# Editing a minibinder against an Aspergillus CBM-cenC domain protein

The target is a CBM-cenC domain-containing protein from Aspergillus, and the binder is a 73-residue minibinder. Every structure and binding outcome here is computed from a model of the interface, and none is measured.

Target sequence: MSAPPFEPIVANSGFETGLLAPWIPSDPAAATIANGTQAYTGDYYLALRNAPGNRPNWVHQPLNDLDASTNYTVTAQVSGPAVSAANYCSAWIHVGANVTTGLIDRVDLSYDDFGKWLTLEGQFQPKSDSVELYLRAACTLSGASHTSALFWDDIIVAPAPVLD

Starting design: MRWGEATKKAKGEKPAIFEDDRHRYALYYDKKSDTFIHFVFNKKGNLLNKITHILLEDGELFPQKVERFPVKV

Backbone model:
Amino acid sequence: MSAPPFEPIVANSGFETGLLAPWIPSDPAAATIANGTQAYTGDYYLALRNAPGNRPNWVHQPLNDLDASTNYTVTAQVSGPAVSAANYCSAWIHVGANVTTGLIDRVDLSYDDFGKWLTLEGQFQPKSDSVELYLRAACTLSGASHTSALFWDDIIVAPAPVLD
Amino acid sequence: MRWGEATKKAKGEKPAIFEDDRHRYALYYDKKSDTFIHFVFNKKGNLLNKITHILLEDGELFPQKVERFPVKV
Repeated sequence: MSAPPFEPIVANSGFETGLLAPWIPSDPAAATIANGTQAYTGDYYLALRNAPGNRPNWVHQPLNDLDASTNYTVTAQVSGPAVSAANYCSAWIHVGANVTTGLIDRVDLSYDDFGKWLTLEGQFQPKSDSVELYLRAACTLSGASHTSALFWDDIIVAPAPVLD
Repeated sequence: MRWGEATKKAKGEKPAIFEDDRHRYALYYDKKSDTFIHFVFNKKGNLLNKITHILLEDGELFPQKVERFPVKV
């Protein structure tokens, strides 16, 4: 192993470019990069909005150059806005062939969680040198057709600690 | 208890009771509507939400309807 600068496995993991790329949205209107002091770290974070009728939306990117013999840790920070009409939200991380396979972790947010950052965490072992990472969000609004956002920051994938 | 384990237990006609550091959960399966009824309590035991879920093909519970219960002062 050489000692070059570390290259993160998740590109634009903290959204500090101020742009969504290279994350790919399920709907371009659902994913925006916001700026503010409420970011988990730095200045920027992802605002990911559900579709009307409580349907989910997601963003994703490929993870490349993985070692199929290695376990990887996935962590992500998710928050609901401090002022929200949403009654209940769910956040998922998947690593797999599509947005519904390879669930890593799920957190649900009740209205007393809003305004706080919660951590999703898990591990996976890739079957090949490339897999897809998905962040999936849905919020359920009582009697409303309006959308609500979950905020995401610091999406990190790294090799898991090896056995001692 | 993970969500997948909770749905299996509830479908086996036993309520699934589990918690994390923020909430206590009770998950029931309603055979008549083929839905899961999910209650969310804070750590003090106050009911916050009653959620009706459907089970998706990927095994995930998806909220279909939510009721909110404000905590009294």

The binder's fifth strand runs along the target, with L61 hydrogen bonding through the backbone to target R106, and F69 to target Y111. Binder V40, N49, I51 and V66 gather around the target's loop residue Y88. Binder R22 and H23 meet the acidic D113 and D112 of a target helix, while W3, from the binder's first helix, rests on target R106 and D108.

## H23R+N49A

I'd call H23R+N49A a predicted loss against the starting design. Binder H23, in a loop, hydrogen bonds to target D112, and N49, in the fourth strand, hydrogen bonds to target S110 and the backbone of N87. Arginine could suit an aspartate, but alanine cannot keep the asparagine's side-chain bonds. The model cannot place this variant reliably, and the pair alone does not show which edit is responsible.

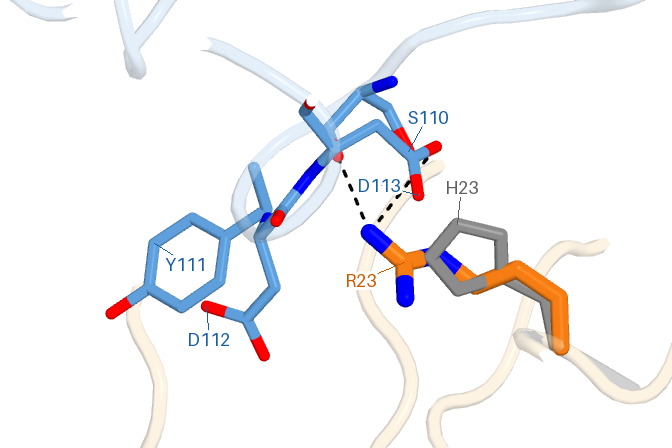
H23R near target S110, Y111, D112 and D113, with the old side chain gray, the new one orange and target residues blue. The close-ups each come from a single predicted structure, whose polar contacts are dashed; the discussion ignores those that don't recur across predictions.

## N49E

The computed binding call for N49E is a loss. The asparagine amide can both donate and accept hydrogen bonds, whereas glutamate is longer, charged and normally only accepts. That may suit the spot between target N87 and S110 poorly, though no dependable pose emerges to confirm it.

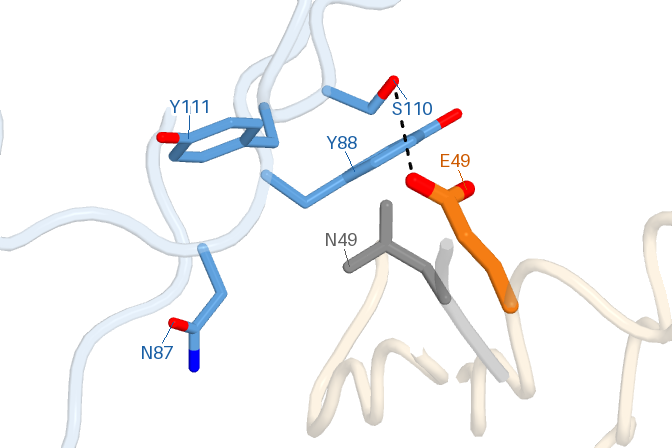
N49E beside target N87, Y88, S110 and Y111.

## H23Y

With H23Y, the binder is expected to bind worse. Histidine both lies against target D112 and hydrogen bonds to it. Tyrosine carries its polar group farther out, so it plausibly cannot do both, but its placement is uncertain.

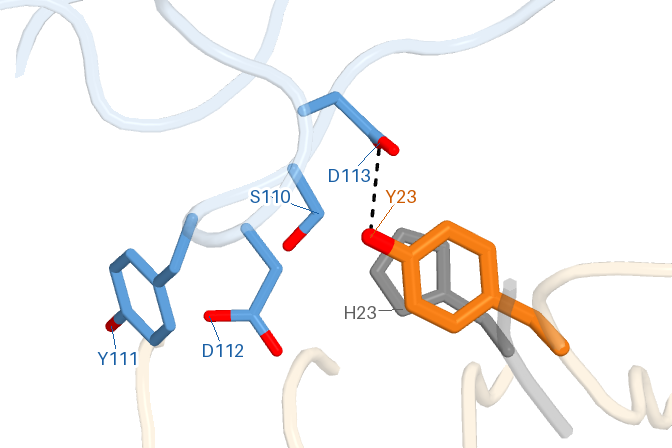
H23Y with target S110, Y111, D112 and D113.

## N49A

From what the model says, N49A alone likely weakens binding. A methyl group gives up the bonds to target N87 and S110 and offers less surface to Y88, and the pose is again unsettled. This edit could account for the earlier paired loss, leaving the effect of H23R unknown.

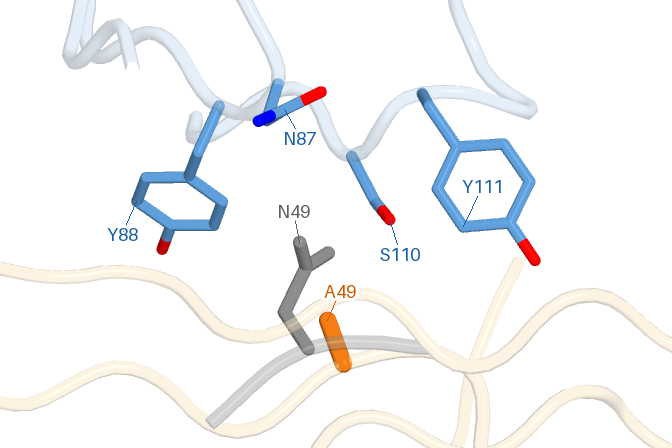
N49A among target N87, Y88, S110 and Y111.

## V40E

If the binder acquires V40E, the complex is predicted to be about as stable as before. V40, in the third strand, makes a nonpolar contact with target Y88, an unpromising neighbor for a carboxylate. The variant has no trustworthy pose, so contacts cannot explain the tie. The starting design remains the best design so far.

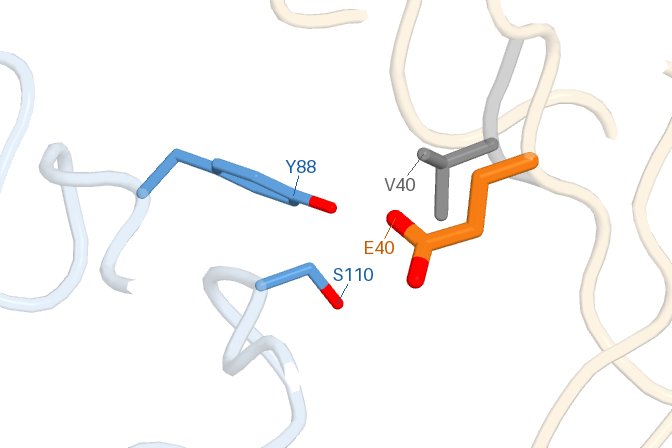
V40E near target Y88 and S110.

## I51V

I'd call I51V a predicted win. This fourth-strand position leans on target Y88 with either side chain, and binder N49 now also reaches target Y111. Valine keeps the branched, strand-friendly shape with one carbon fewer, which may let the surfaces settle closer. I51V is carried forward.

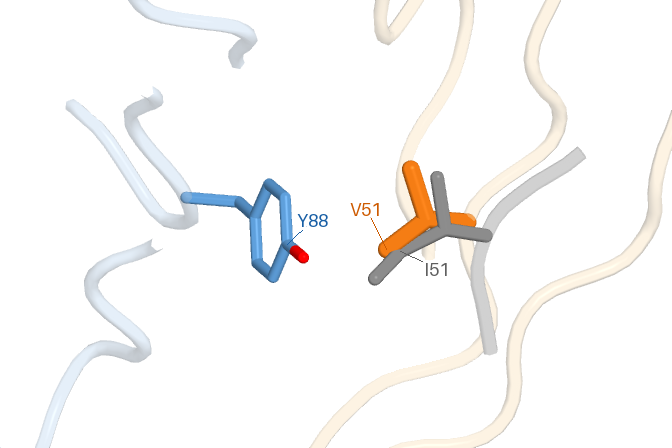
I51V against target Y88.

## V40I+F62L

The modelled call for V40I+F62L is essentially no change from the I51V design. Binder V40 only grazes target Y88 in that design, and isoleucine makes fuller contact. In the fifth strand, leucine keeps F62's contacts with target R55 and P56 but loses N54. The edits may offset each other or both matter little, and neither is kept.

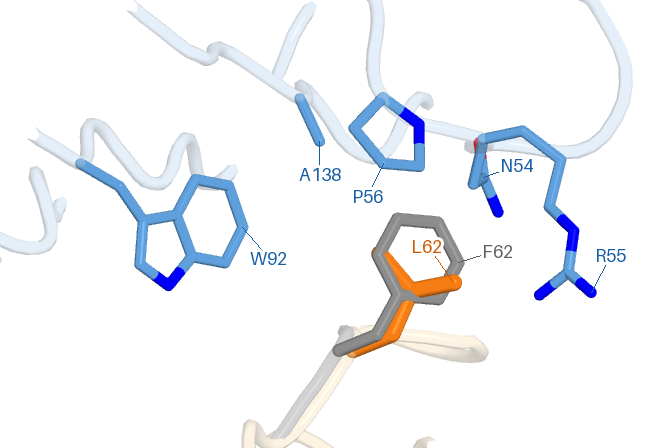
F62L with target N54, R55, P56, W92 and A138.

## K65S

With K65S, the binder should bind about equally well in the model. Lysine and serine at this fifth-strand position both just brush target T140, so the long, charged side chain seems to add little. The edit is not kept.

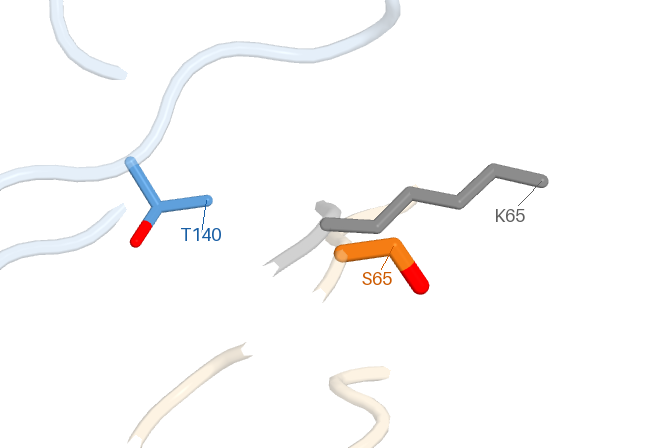
K65S near target T140.

## D58E

The model suggests that D58E enhances binding. Binder D58, in a loop, rests on target T100 and forms a salt bridge with R136, while the longer glutamate merely skims T100 and T101. Binder E60 takes over R136, giving up its bonds to target W92 and R106. These exchanges do not clearly explain the gain. The best design so far is now I51V+D58E.

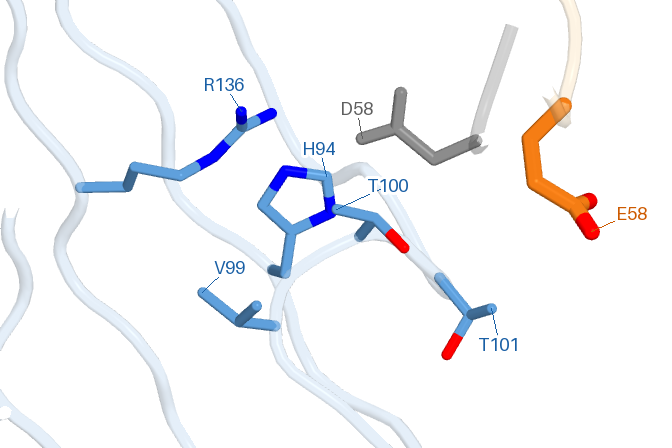
D58E with target H94, V99, T100, T101 and R136.

## H23Y+R68Y

Assuming the binder takes on H23Y+R68Y, the predicted complex is far less stable. Besides disturbing H23's bond to target D112, this replaces the flexible fifth-strand R68, which lies against target N87 and Y111, with a rigid ring. No reliable pose results. H23Y was already unfavorable alone, so the share due to R68Y is unclear.

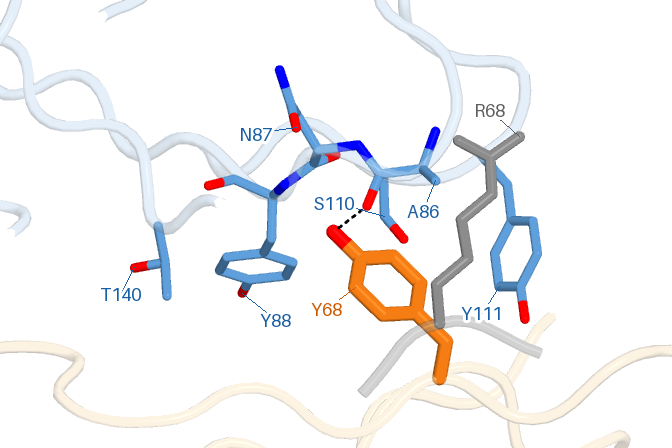
R68Y beside target N87, Y88, S110, Y111 and T140.

## N49F

I'd call N49F a large predicted loss. Phenylalanine might seem a good neighbor for target Y88, but it cannot replace the hydrogen bonds to N87 and S110. The binder's placement becomes uncertain, as with alanine and glutamate, suggesting that the site favors a compact, neutral, polar side chain.

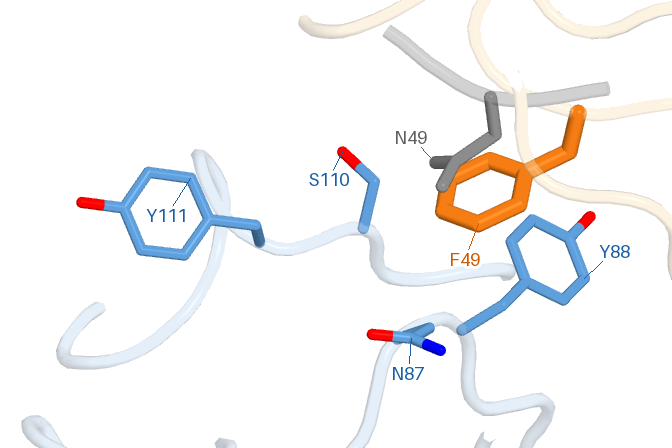
N49F surrounded by target N87, Y88, S110 and Y111.

## N42F

The computed call for N42F is a large loss. Binder N42, in the third strand, makes only glancing contact with target D112. A bulky nonpolar ring could crowd that acidic patch or disturb the binder's own fold, but without a dependable pose the cause stays open.

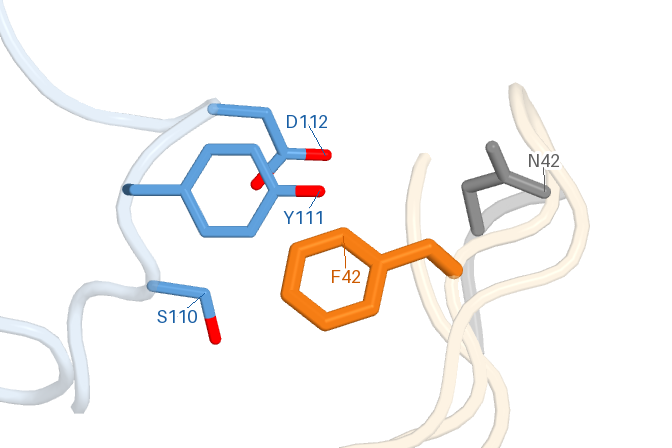
N42F near target S110, Y111 and D112.

## K65E+P70V

If K65E+P70V is made, the binder is expected to bind worse. Glutamate loses K65's faint contact with target T140, valine touches target Y111 as lightly as the loop proline does, and binder H53 gains a hydrogen bond to target R106. These changes do not explain the loss. Charge reversal or a looser backbone could contribute, but the edits are not separated.

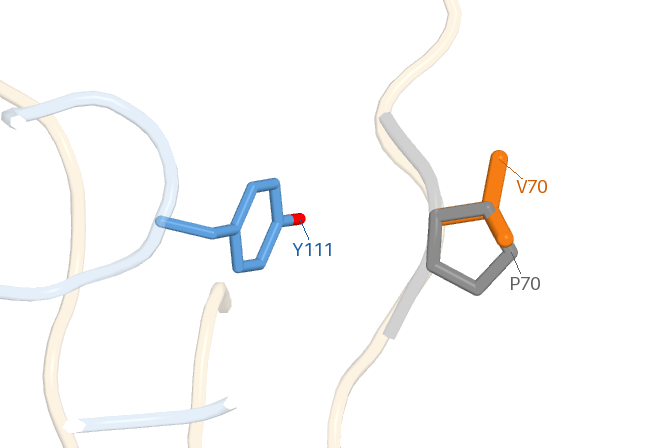
P70V next to target Y111.

## H38N+E58D

From what the model says, H38N+E58D likely strengthens binding greatly over I51V+D58E. In the third strand, H38 hydrogen bonds to target Y88, which the smaller asparagine hardly reaches. The restored D58 regains target T100 and R136, and binder E60 trades R136 for W92. Binder V40 now settles on Y88 and L56 on target P56, while N49 loses its bond to target N87 and F62 leaves W92.

This variant differs only by H38N from the I51V design, which D58E had already surpassed, so H38N helps when position 58 is aspartate. A smaller neighbor may let Y88 sit better against the binder's nonpolar residues. Whether glutamate at 58 would also suit N38 is untested. H38N+I51V becomes the best design so far.

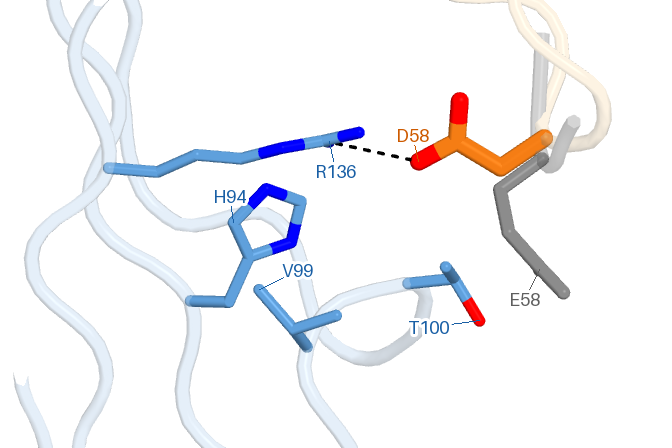
E58D with target H94, V99, T100 and R136, the old binder laid onto the new pose.

## N49K

Should the binder acquire N49K, the modelled complex is much less stable. N49 now hydrogen bonds to target S110 and lies against Y111. Lysine can donate hydrogen bonds, but it is long and charged, and the model finds no convincing pose. This again points to the size and neutral amide of asparagine.

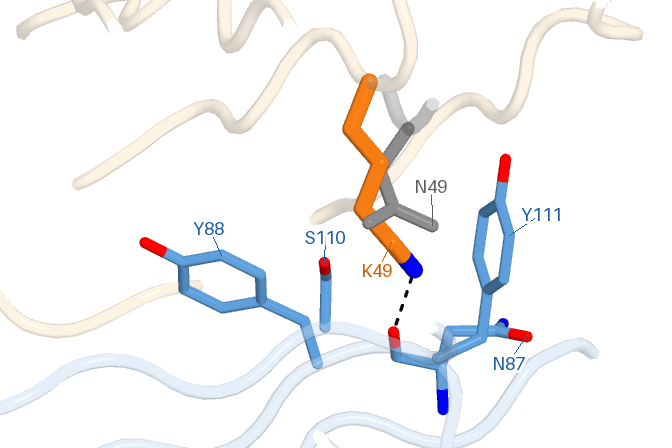
N49K among target N87, Y88, S110 and Y111.

## V51Y+P70K

I'd call V51Y+P70K a heavy predicted loss. Tyrosine adds bulk where binder V51 meets target Y88, and lysine replaces a proline at the fringe of target Y111. Crowding at Y88 would fit the earlier preference for valine over isoleucine. However, the pose is unresolved, and both variants that replace P70 lose, so neither edit can be singled out.

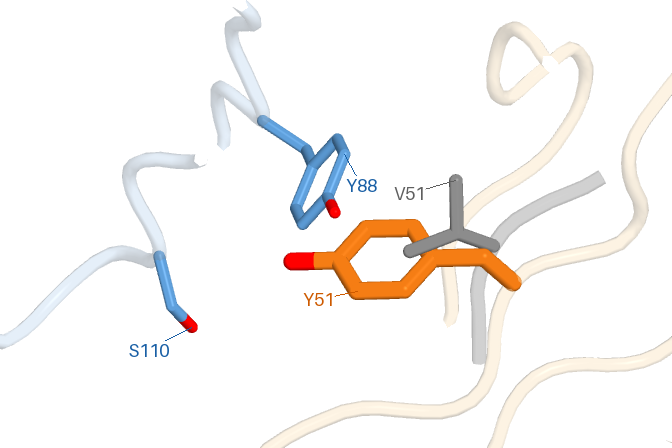
V51Y beside target Y88 and S110.

## W3F

The predicted binding call for W3F is a large loss. Phenylalanine still lies on target R106 and D108, and binder F62 and P63 even gain contacts with target A138 and S90, respectively. The contacts therefore do not explain the drop. Tryptophan's broader ring may cover the arginine better or help hold the binder's helix in place.

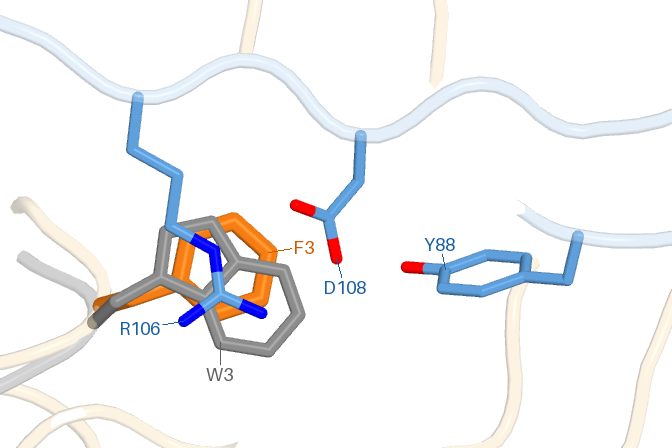
W3F with target Y88, R106 and D108.

## What this target wants from a binder

The best design overall is H38N+I51V, with a confidently modelled interface and much better predicted binding than the start.

Final design: MRWGEATKKAKGEKPAIFEDDRHRYALYYDKKSDTFINFVFNKKGNLLNKVTHILLEDGELFPQKVERFPVKV

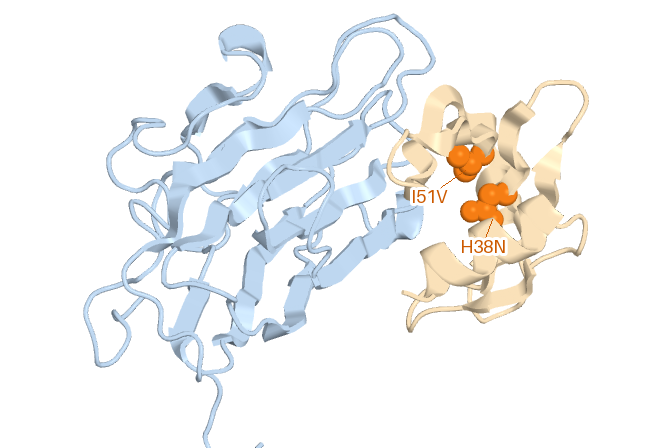
The final complex, with the target pale blue, the binder pale orange and the side chains changed from the start as orange spheres.

The predictions favor modestly sized side chains around target Y88: valine at binder position 51, asparagine at 38, and nonpolar contact from V40, P63 and V66. They favor keeping N49 for its bond to target S110, H23 against target D112, and the large ring of W3 over target R106 and D108.

The final model also relies on backbone hydrogen bonds from binder L61, Q64 and F69 to target R106, N54 and Y111, respectively, with F62 covering the target's N54 to P56 loop. Complementary charges pair binder R22 with target D113, E57 with R55, D58 with R136 and E60 with R106, although most of these positions were never edited.

The predictions argue against small nonpolar, aromatic or charged replacements for N49, tyrosine at 23, and phenylalanine at 3 or 42. Tyrosine at 51 or 68 and replacements for P70 are suspect, but appear only in paired edits. Positions 40, 62 and 65 look more tolerant, within the few substitutions tried.